The target is regulatory protein RecX: MKKKISTKDIRLKIMNALSRREHSEKEIYLKFINLVDSKNNLLEEIVKLKEEGLISNQRYAEAYIRSRFHSGFGPVRIKYELGKKGVIETTIIKAFQETDLDWDDKLKSEFKKKYESNEVKNLNINKISKFFLYRGFDLEKISKLIKSN

The starting nanobody, numbered sequentially rather than by an antibody scheme: EVQLLESGGGLVQPGGSLRLSCAASGRTSSILAMGWFRQAPGKGREFVATIRWSSGSTYYGDSVKGRFTISRDNSKNTAYLQMNSLRAEDTAVYYCAAVVLETNHLPIEEEYDYWGQGTQVTVSS

Structure prediction before any mutation:
Amino acid sequence: MKKKISTKDIRLKIMNALSRREHSEKEIYLKFINLVDSKNNLLEEIVKLKEEGLISNQRYAEAYIRSRFHSGFGPVRIKYELGKKGVIETTIIKAFQETDLDWDDKLKSEFKKKYESNEVKNLNINKISKFFLYRGFDLEKISKLIKSN
Amino acid sequence: EVQLLESGGGLVQPGGSLRLSCAASGRTSSILAMGWFRQAPGKGREFVATIRWSSGSTYYGDSVKGRFTISRDNSKNTAYLQMNSLRAEDTAVYYCAAVVLETNHLPIEEEYDYWGQGTQVTVSS
Repeated sequence: MKKKISTKDIRLKIMNALSRREHSEKEIYLKFINLVDSKNNLLEEIVKLKEEGLISNQRYAEAYIRSRFHSGFGPVRIKYELGKKGVIETTIIKAFQETDLDWDDKLKSEFKKKYESNEVKNLNINKISKFFLYRGFDLEKISKLIKSN
Repeated sequence: EVQLLESGGGLVQPGGSLRLSCAASGRTSSILAMGWFRQAPGKGREFVATIRWSSGSTYYGDSVKGRFTISRDNSKNTAYLQMNSLRAEDTAVYYCAAVVLETNHLPIEEEYDYWGQGTQVTVSS
């Protein structure tokens, strides 16, 4: 059984996580709540780090959007995932605006990466659509792309 | 740390009104929302109402919508629950709760970080 993280060590452990990447407030809470000896001390440290600007749901959302974009995921799924991480809708909208990514172009490039032209003519259209819907792309845009190939 | 103290509970006749108060102390600058849950005997906690601290946006449970009004006084770090047209089924212990971590899910009790001790409201003829 692991030793609980003491009050004096909480900040250092959180800072180590933040040094690897941005985290949401909720993500930090969930990561450490079962590892600390005091819920109240964890909450106090998260609040301090927010005030210092070392935890930012806005920066987290922007970084998350860029990372998921590069991994081939679409905006519908990314919005859902950010909500699960505790990012409120107004922050999500702003983060998509600030990242200014070309989602139409991304869908096209992911389609080309997964399928060659001759493969598309031999595949079930419903299977292709299901794959890109799962990835979080818009159904109308998926349908238009399939029809043009 | 945030501490919450409820007041204003009591005995009231059906159709009557009560006003609950919840005074916050401690690190009150961290509060993002304050709200009320209630627990009737033999039942789980039920969402009543919440107010986002900065915007003043309000959210109500279906069973109290139109009868209860939540408000806040930021200068006193206090949330209020005005309960009108009270019914026997409103009898419960009412708990004040506060959110300090950002969330999309204000009706969900697990999203509330700090809780008061509760105040009894009894609606009886």

Every structure and binding outcome here is a computed prediction, not a laboratory measurement.

The first mutant is R27G/S30D/L101W. In the binder's CDR1, Arg27 forms salt bridges with target Glu44 and Glu51, and Ser30 rests on target Val47; in CDR3, Leu101 lies against target Tyr29, Leu43 and Ile46. The predicted effect on binding is strongly unfavorable. No reliable complex emerges, so lost salt bridges and an oversized indole are only suspects, and the starting design remains the baseline.

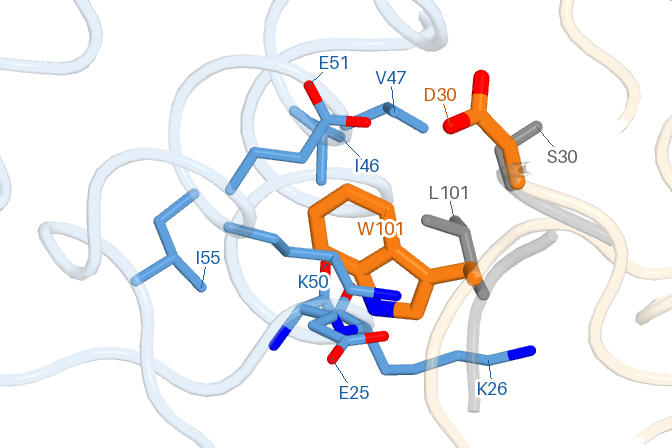
L101W and S30D laid onto the earlier pose, with old side chains gray, new ones orange and target residues, including Ile46, Val47 and Glu51, blue. Dashes in these pictures mark polar contacts in a single prediction; the text counts only contacts that most of the models share.

R27Y/R52F replaces the same salt-bridging arginine, along with CDR2's Arg52, which has no persistent target contact. It is predicted to weaken binding greatly. The binder again cannot be placed with confidence. Both mutants remove Arg27, which suggests that this pose relies on a positive charge beside the target's glutamates, though neither isolates it.

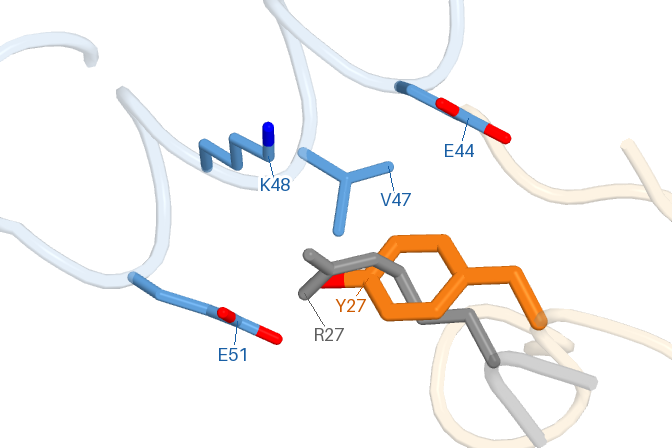
R27Y beside target Glu44, Val47, Lys48 and Glu51.

P107D changes a CDR3 proline that makes no lasting contact with RecX. With this substitution, the binder is expected to bind better, and it becomes the baseline. Asp107 makes no lasting contact either, so the interface does not explain the gain; freeing the backbone from proline's ring may help the loop settle.

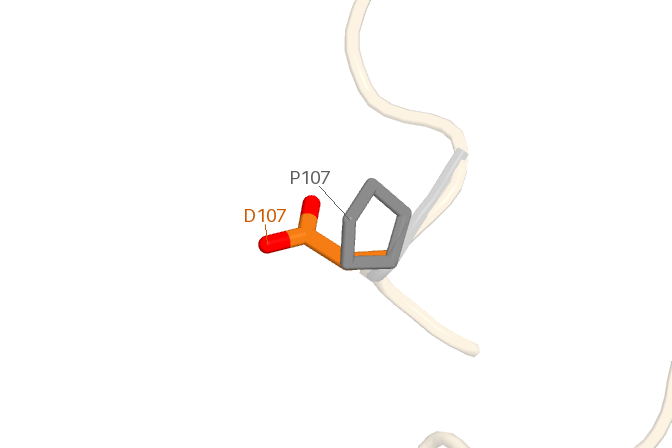
P107D, with no target residue near enough to draw.

E102D/E111K shortens Glu102, which hydrogen-bonds to target Asn57 and, through the backbone, to target Glu25, while leaning on target Ile88. It also reverses the charge of Glu111, which grazes target Lys26. Against the baseline, it is predicted to lose. Asp102 keeps the other contacts but no longer reaches Asn57, and Lys111 brings a positive charge close to Lys26. Either could be responsible.

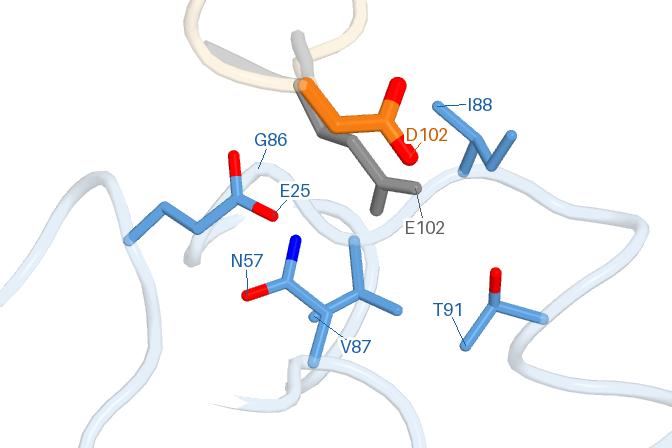
E102D among target Glu25, Asn57 and Ile88.

L101K/N104D/Y112A alters Leu101 on its hydrophobic patch, Asn104, which hydrogen-bonds to the backbone of target Gly83 and Val87, and Tyr112, which brushes target Lys39. The modeling suggests much looser binding and yields no dependable pose. Burying lysine would be costly, and aspartate cannot donate hydrogen bonds as asparagine does, but the effects cannot be separated.

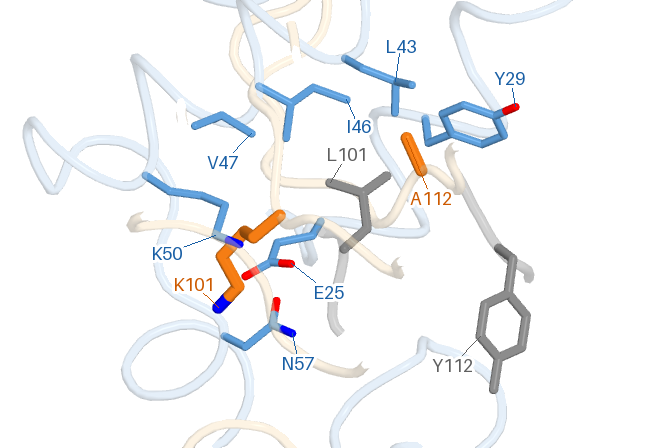
L101K and Y112A laid onto the earlier pose, with target Tyr29, Leu43 and Ile46.

In H105N/D113H, His105 starts without a regular partner, while Asp113 lies against target Leu43. The computed verdict is favorable, and both substitutions carry forward. Asn105 just reaches target Lys26, His113 stays on Leu43, and binder Leu101 adds contact with target Glu25. An imidazole plausibly suits a leucine neighbor better than a carboxylate does, although Asn105 may contribute too.

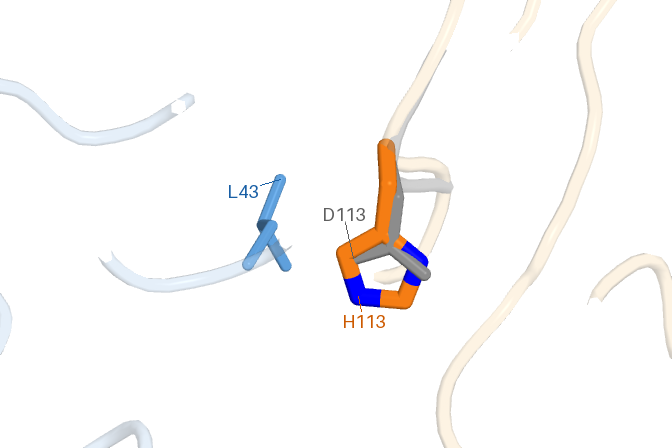
D113H against target Leu43.

V100L/E102Q/I108Y changes Val100, which sits on target Val47 and makes a backbone hydrogen bond to target Lys50, together with Glu102 beside target Asn57 and the unengaged Ile108. Binding is predicted to weaken. Leu100 keeps the hydrogen bond but loses Val47, and Tyr108 finds no partner. Gln102 retains its hydrogen bonds and adds one to the backbone of target Ile88. The lost packing or lost charge may outweigh that addition.

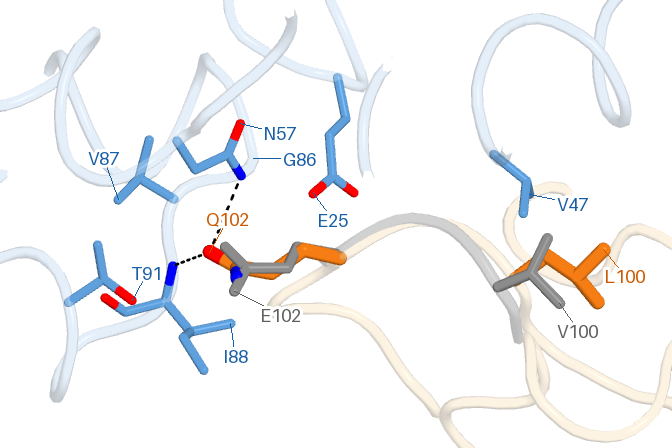
E102Q and V100L with target Glu25, Val47, Asn57 and Ile88.

T103S removes a methyl group from a CDR3 residue that skims target Gly86 and Ile88. The expected result is essentially no change in binding, so the baseline keeps threonine. Serine makes the same glancing contacts, suggesting that the methyl does little.

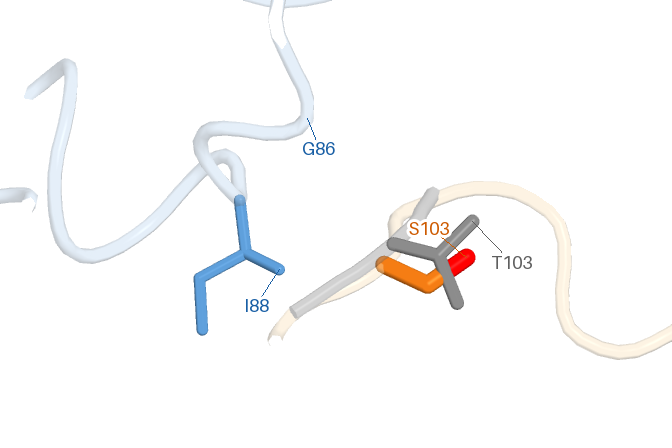
T103S near target Gly86 and Ile88.

L101Y alone replaces the leucine now nestled among target Glu25, Tyr29, Leu43 and Ile46. It is predicted to lose heavily to the baseline. Tyr101 gains target Lys26 but gives up Ile46, probably because the long, flat ring cannot sit where the compact leucine does.

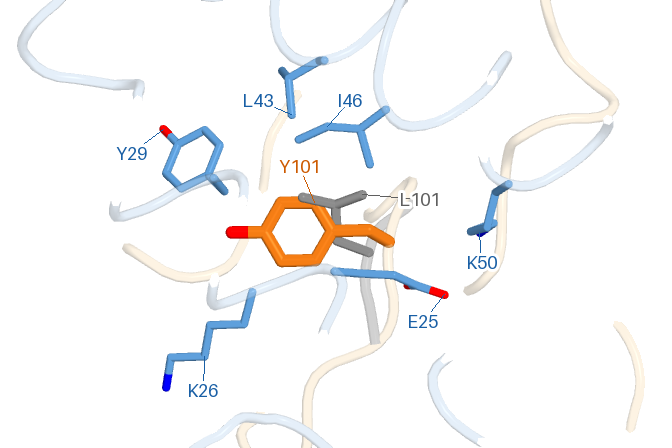
L101Y among target Lys26, Tyr29, Leu43 and Ile46.

Y114M replaces the tyrosine at the end of CDR3 that hydrogen-bonds to target Glu44. The modeled complex points to looser binding. Met114 only brushes target Leu43, and Glu44 loses both that hydrogen bond and its salt bridge with binder Arg27, which may account for the decline.

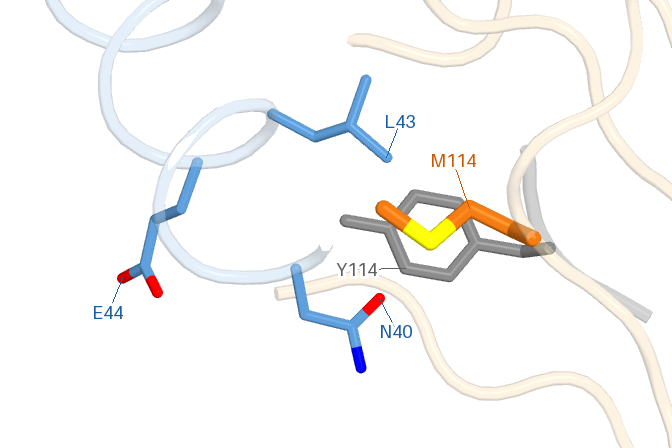
Y114M near target Asn40, Leu43 and Glu44.

S29F/L32Y/E110S changes peripheral residues: in CDR1, Ser29 grazes target Glu51 and Leu32 grazes target Lys50, while CDR3's Glu110 has no steady partner. The predicted effect is favorable, and this mutant becomes the baseline. The pose shifts, with Phe29 lying across target Asn40, Leu43, Glu44 and Val47; Tyr32 skims target Ile88 and Ser110 stays free. Binder Arg27 gives up its salt bridges, but binder Val2 and Thr28 gain hydrogen bonds to target Asn40 and Glu44, respectively, and binder Glu102 pairs with target Lys50. Covering the helix face with a ring is an attractive explanation, though the substitutions arrive together.

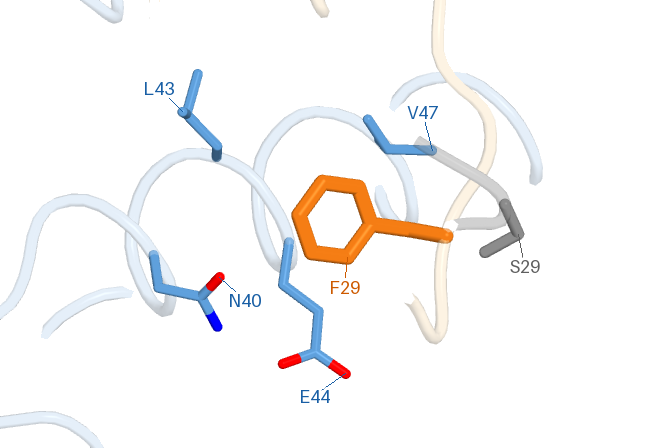
S29F against target Asn40, Leu43, Glu44 and Val47, with the old binder laid onto the new pose.

F29D exchanges that helix-covering ring for a carboxylate. It is predicted to weaken binding. Asp29 ends up near the like charge of target Glu51, and the hydrogen bonds from binder Val2 and Thr28 disappear. This supports a role for the ring in holding the shifted pose, though repulsion may add to the loss.

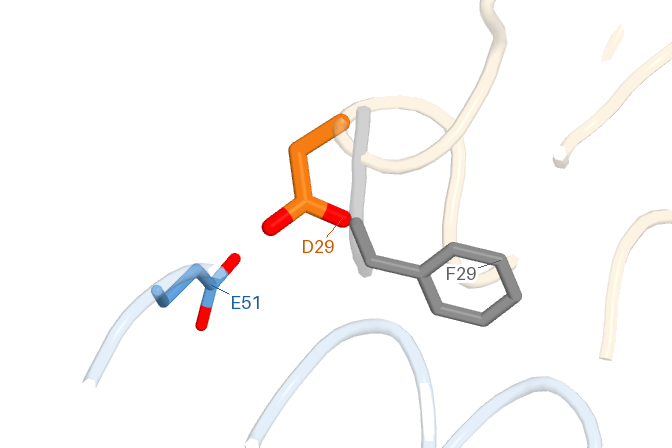
F29D near target Glu51, with the old binder laid onto the new pose.

T28G/L101Y/Y114H affects Thr28, bonded to target Glu44; Leu101, on target Glu25, Tyr29 and Leu43; and Tyr114, which now hydrogen-bonds to target Asn40 and rests on Leu43. Adopting it is expected to cost binding. Gly28 and His114 keep only marginal contact, Tyr101 again reaches target Lys26, and binder Phe29 slips off Asn40 and Leu43. New hydrogen bonds elsewhere apparently do not compensate.

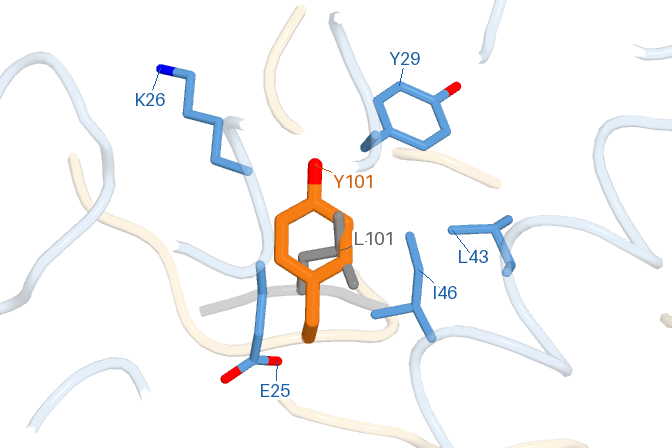
L101Y with target Glu25, Lys26, Tyr29 and Leu43.

L101V/H113M changes two residues that share target Tyr29 and Leu43, with His113 also making a backbone hydrogen bond to target Lys39. In the prediction, it falls behind the baseline. Met113 preserves the histidine's contacts, whereas Val101 touches target Glu25 and Ile46 but leaves Tyr29 and Leu43. Valine's shorter reach is the likelier cause, though it is not tested alone.

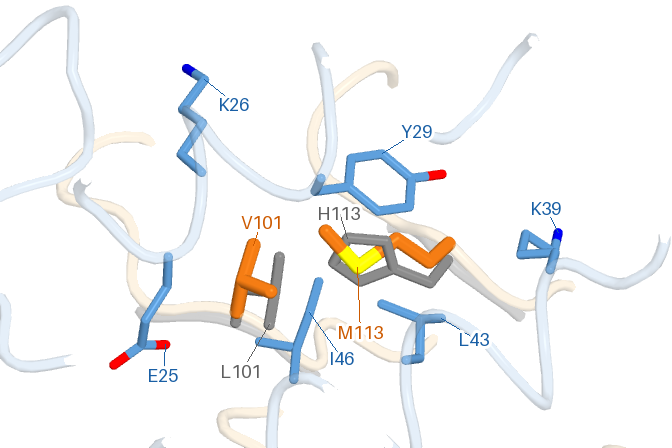
L101V and H113M among target Tyr29, Lys39, Leu43 and Ile46.

V100W/N104G replaces Val100, now against target Leu43, and Asn104, which lies on target Ile88 and hydrogen-bonds to the backbone of target Val87 and Glu89. The model suggests a looser complex. Gly104 loses those bonds, Trp100 makes only light contact despite its size, and binder Glu102 loses its salt bridge to target Lys50. Both substitutions could be unsettling CDR3.

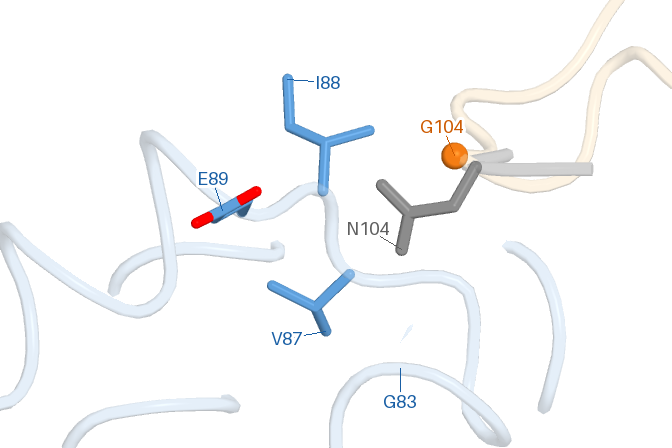
N104G beside target Val87, Ile88 and Glu89.

S30L/L101H/Y114R alters Ser30, at the edge of target Val47 and Glu51, along with Leu101 and Tyr114, which both contact target Leu43. The computed call is strongly unfavorable. There is no trustworthy pose to inspect, but more polar side chains around Leu43 would plausibly disrupt its hydrophobic packing.

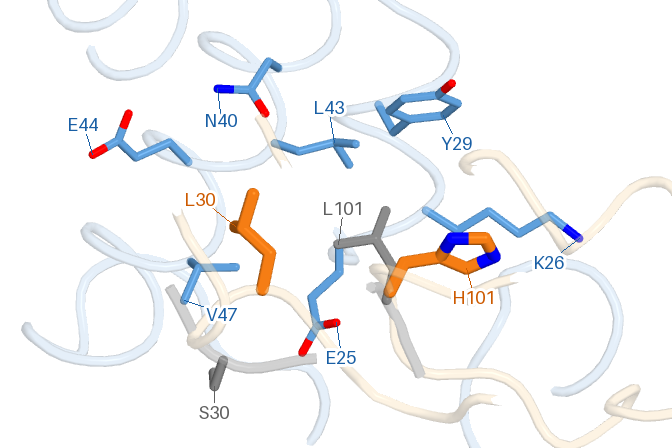
L101H and S30L laid onto the earlier pose, with target Tyr29, Leu43 and Val47.

The best design overall carries S29F/L32Y/H105N/P107D/E110S/D113H and is predicted to bind far better than the start, with a confidently modeled interface: EVQLLESGGGLVQPGGSLRLSCAASGRTFSIYAMGWFRQAPGKGREFVATIRWSSGSTYYGDSVKGRFTISRDNSKNTAYLQMNSLRAEDTAVYYCAAVVLETNNLDIESEYHYWGQGTQVTVSS

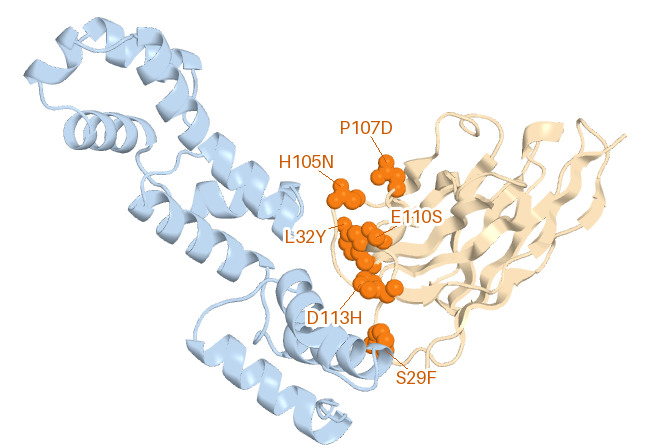
The final complex, with RecX pale blue, the nanobody pale orange and side chains that differ from the start as orange spheres.

The predictions favor a binder that covers the helical surface around RecX Tyr29, Leu43 and Val47. On the binder, that means phenylalanine at 29, a compact valine at 100 and, above all, leucine at 101, where every mutant with an aromatic, charged or shorter replacement fares worse. Binder His113 and Tyr114 complete the patch, with the tyrosine also supplying a hydrogen bond.

Around that patch, the models prefer polar side chains of the right reach: binder Thr28 for target Glu44, Glu102 for target Lys50 and Asn57, Asn104 for the target backbone around Val87, and Glu111 for target Lys26. Away from the contacts, aspartate is favored over proline at binder position 107. The predictions argue against an acid at binder position 29 and, less certainly because the substitutions come in groups, against bulk at 100, a shorter side chain at 102, loss of the amide at 104 and a positive charge at 111.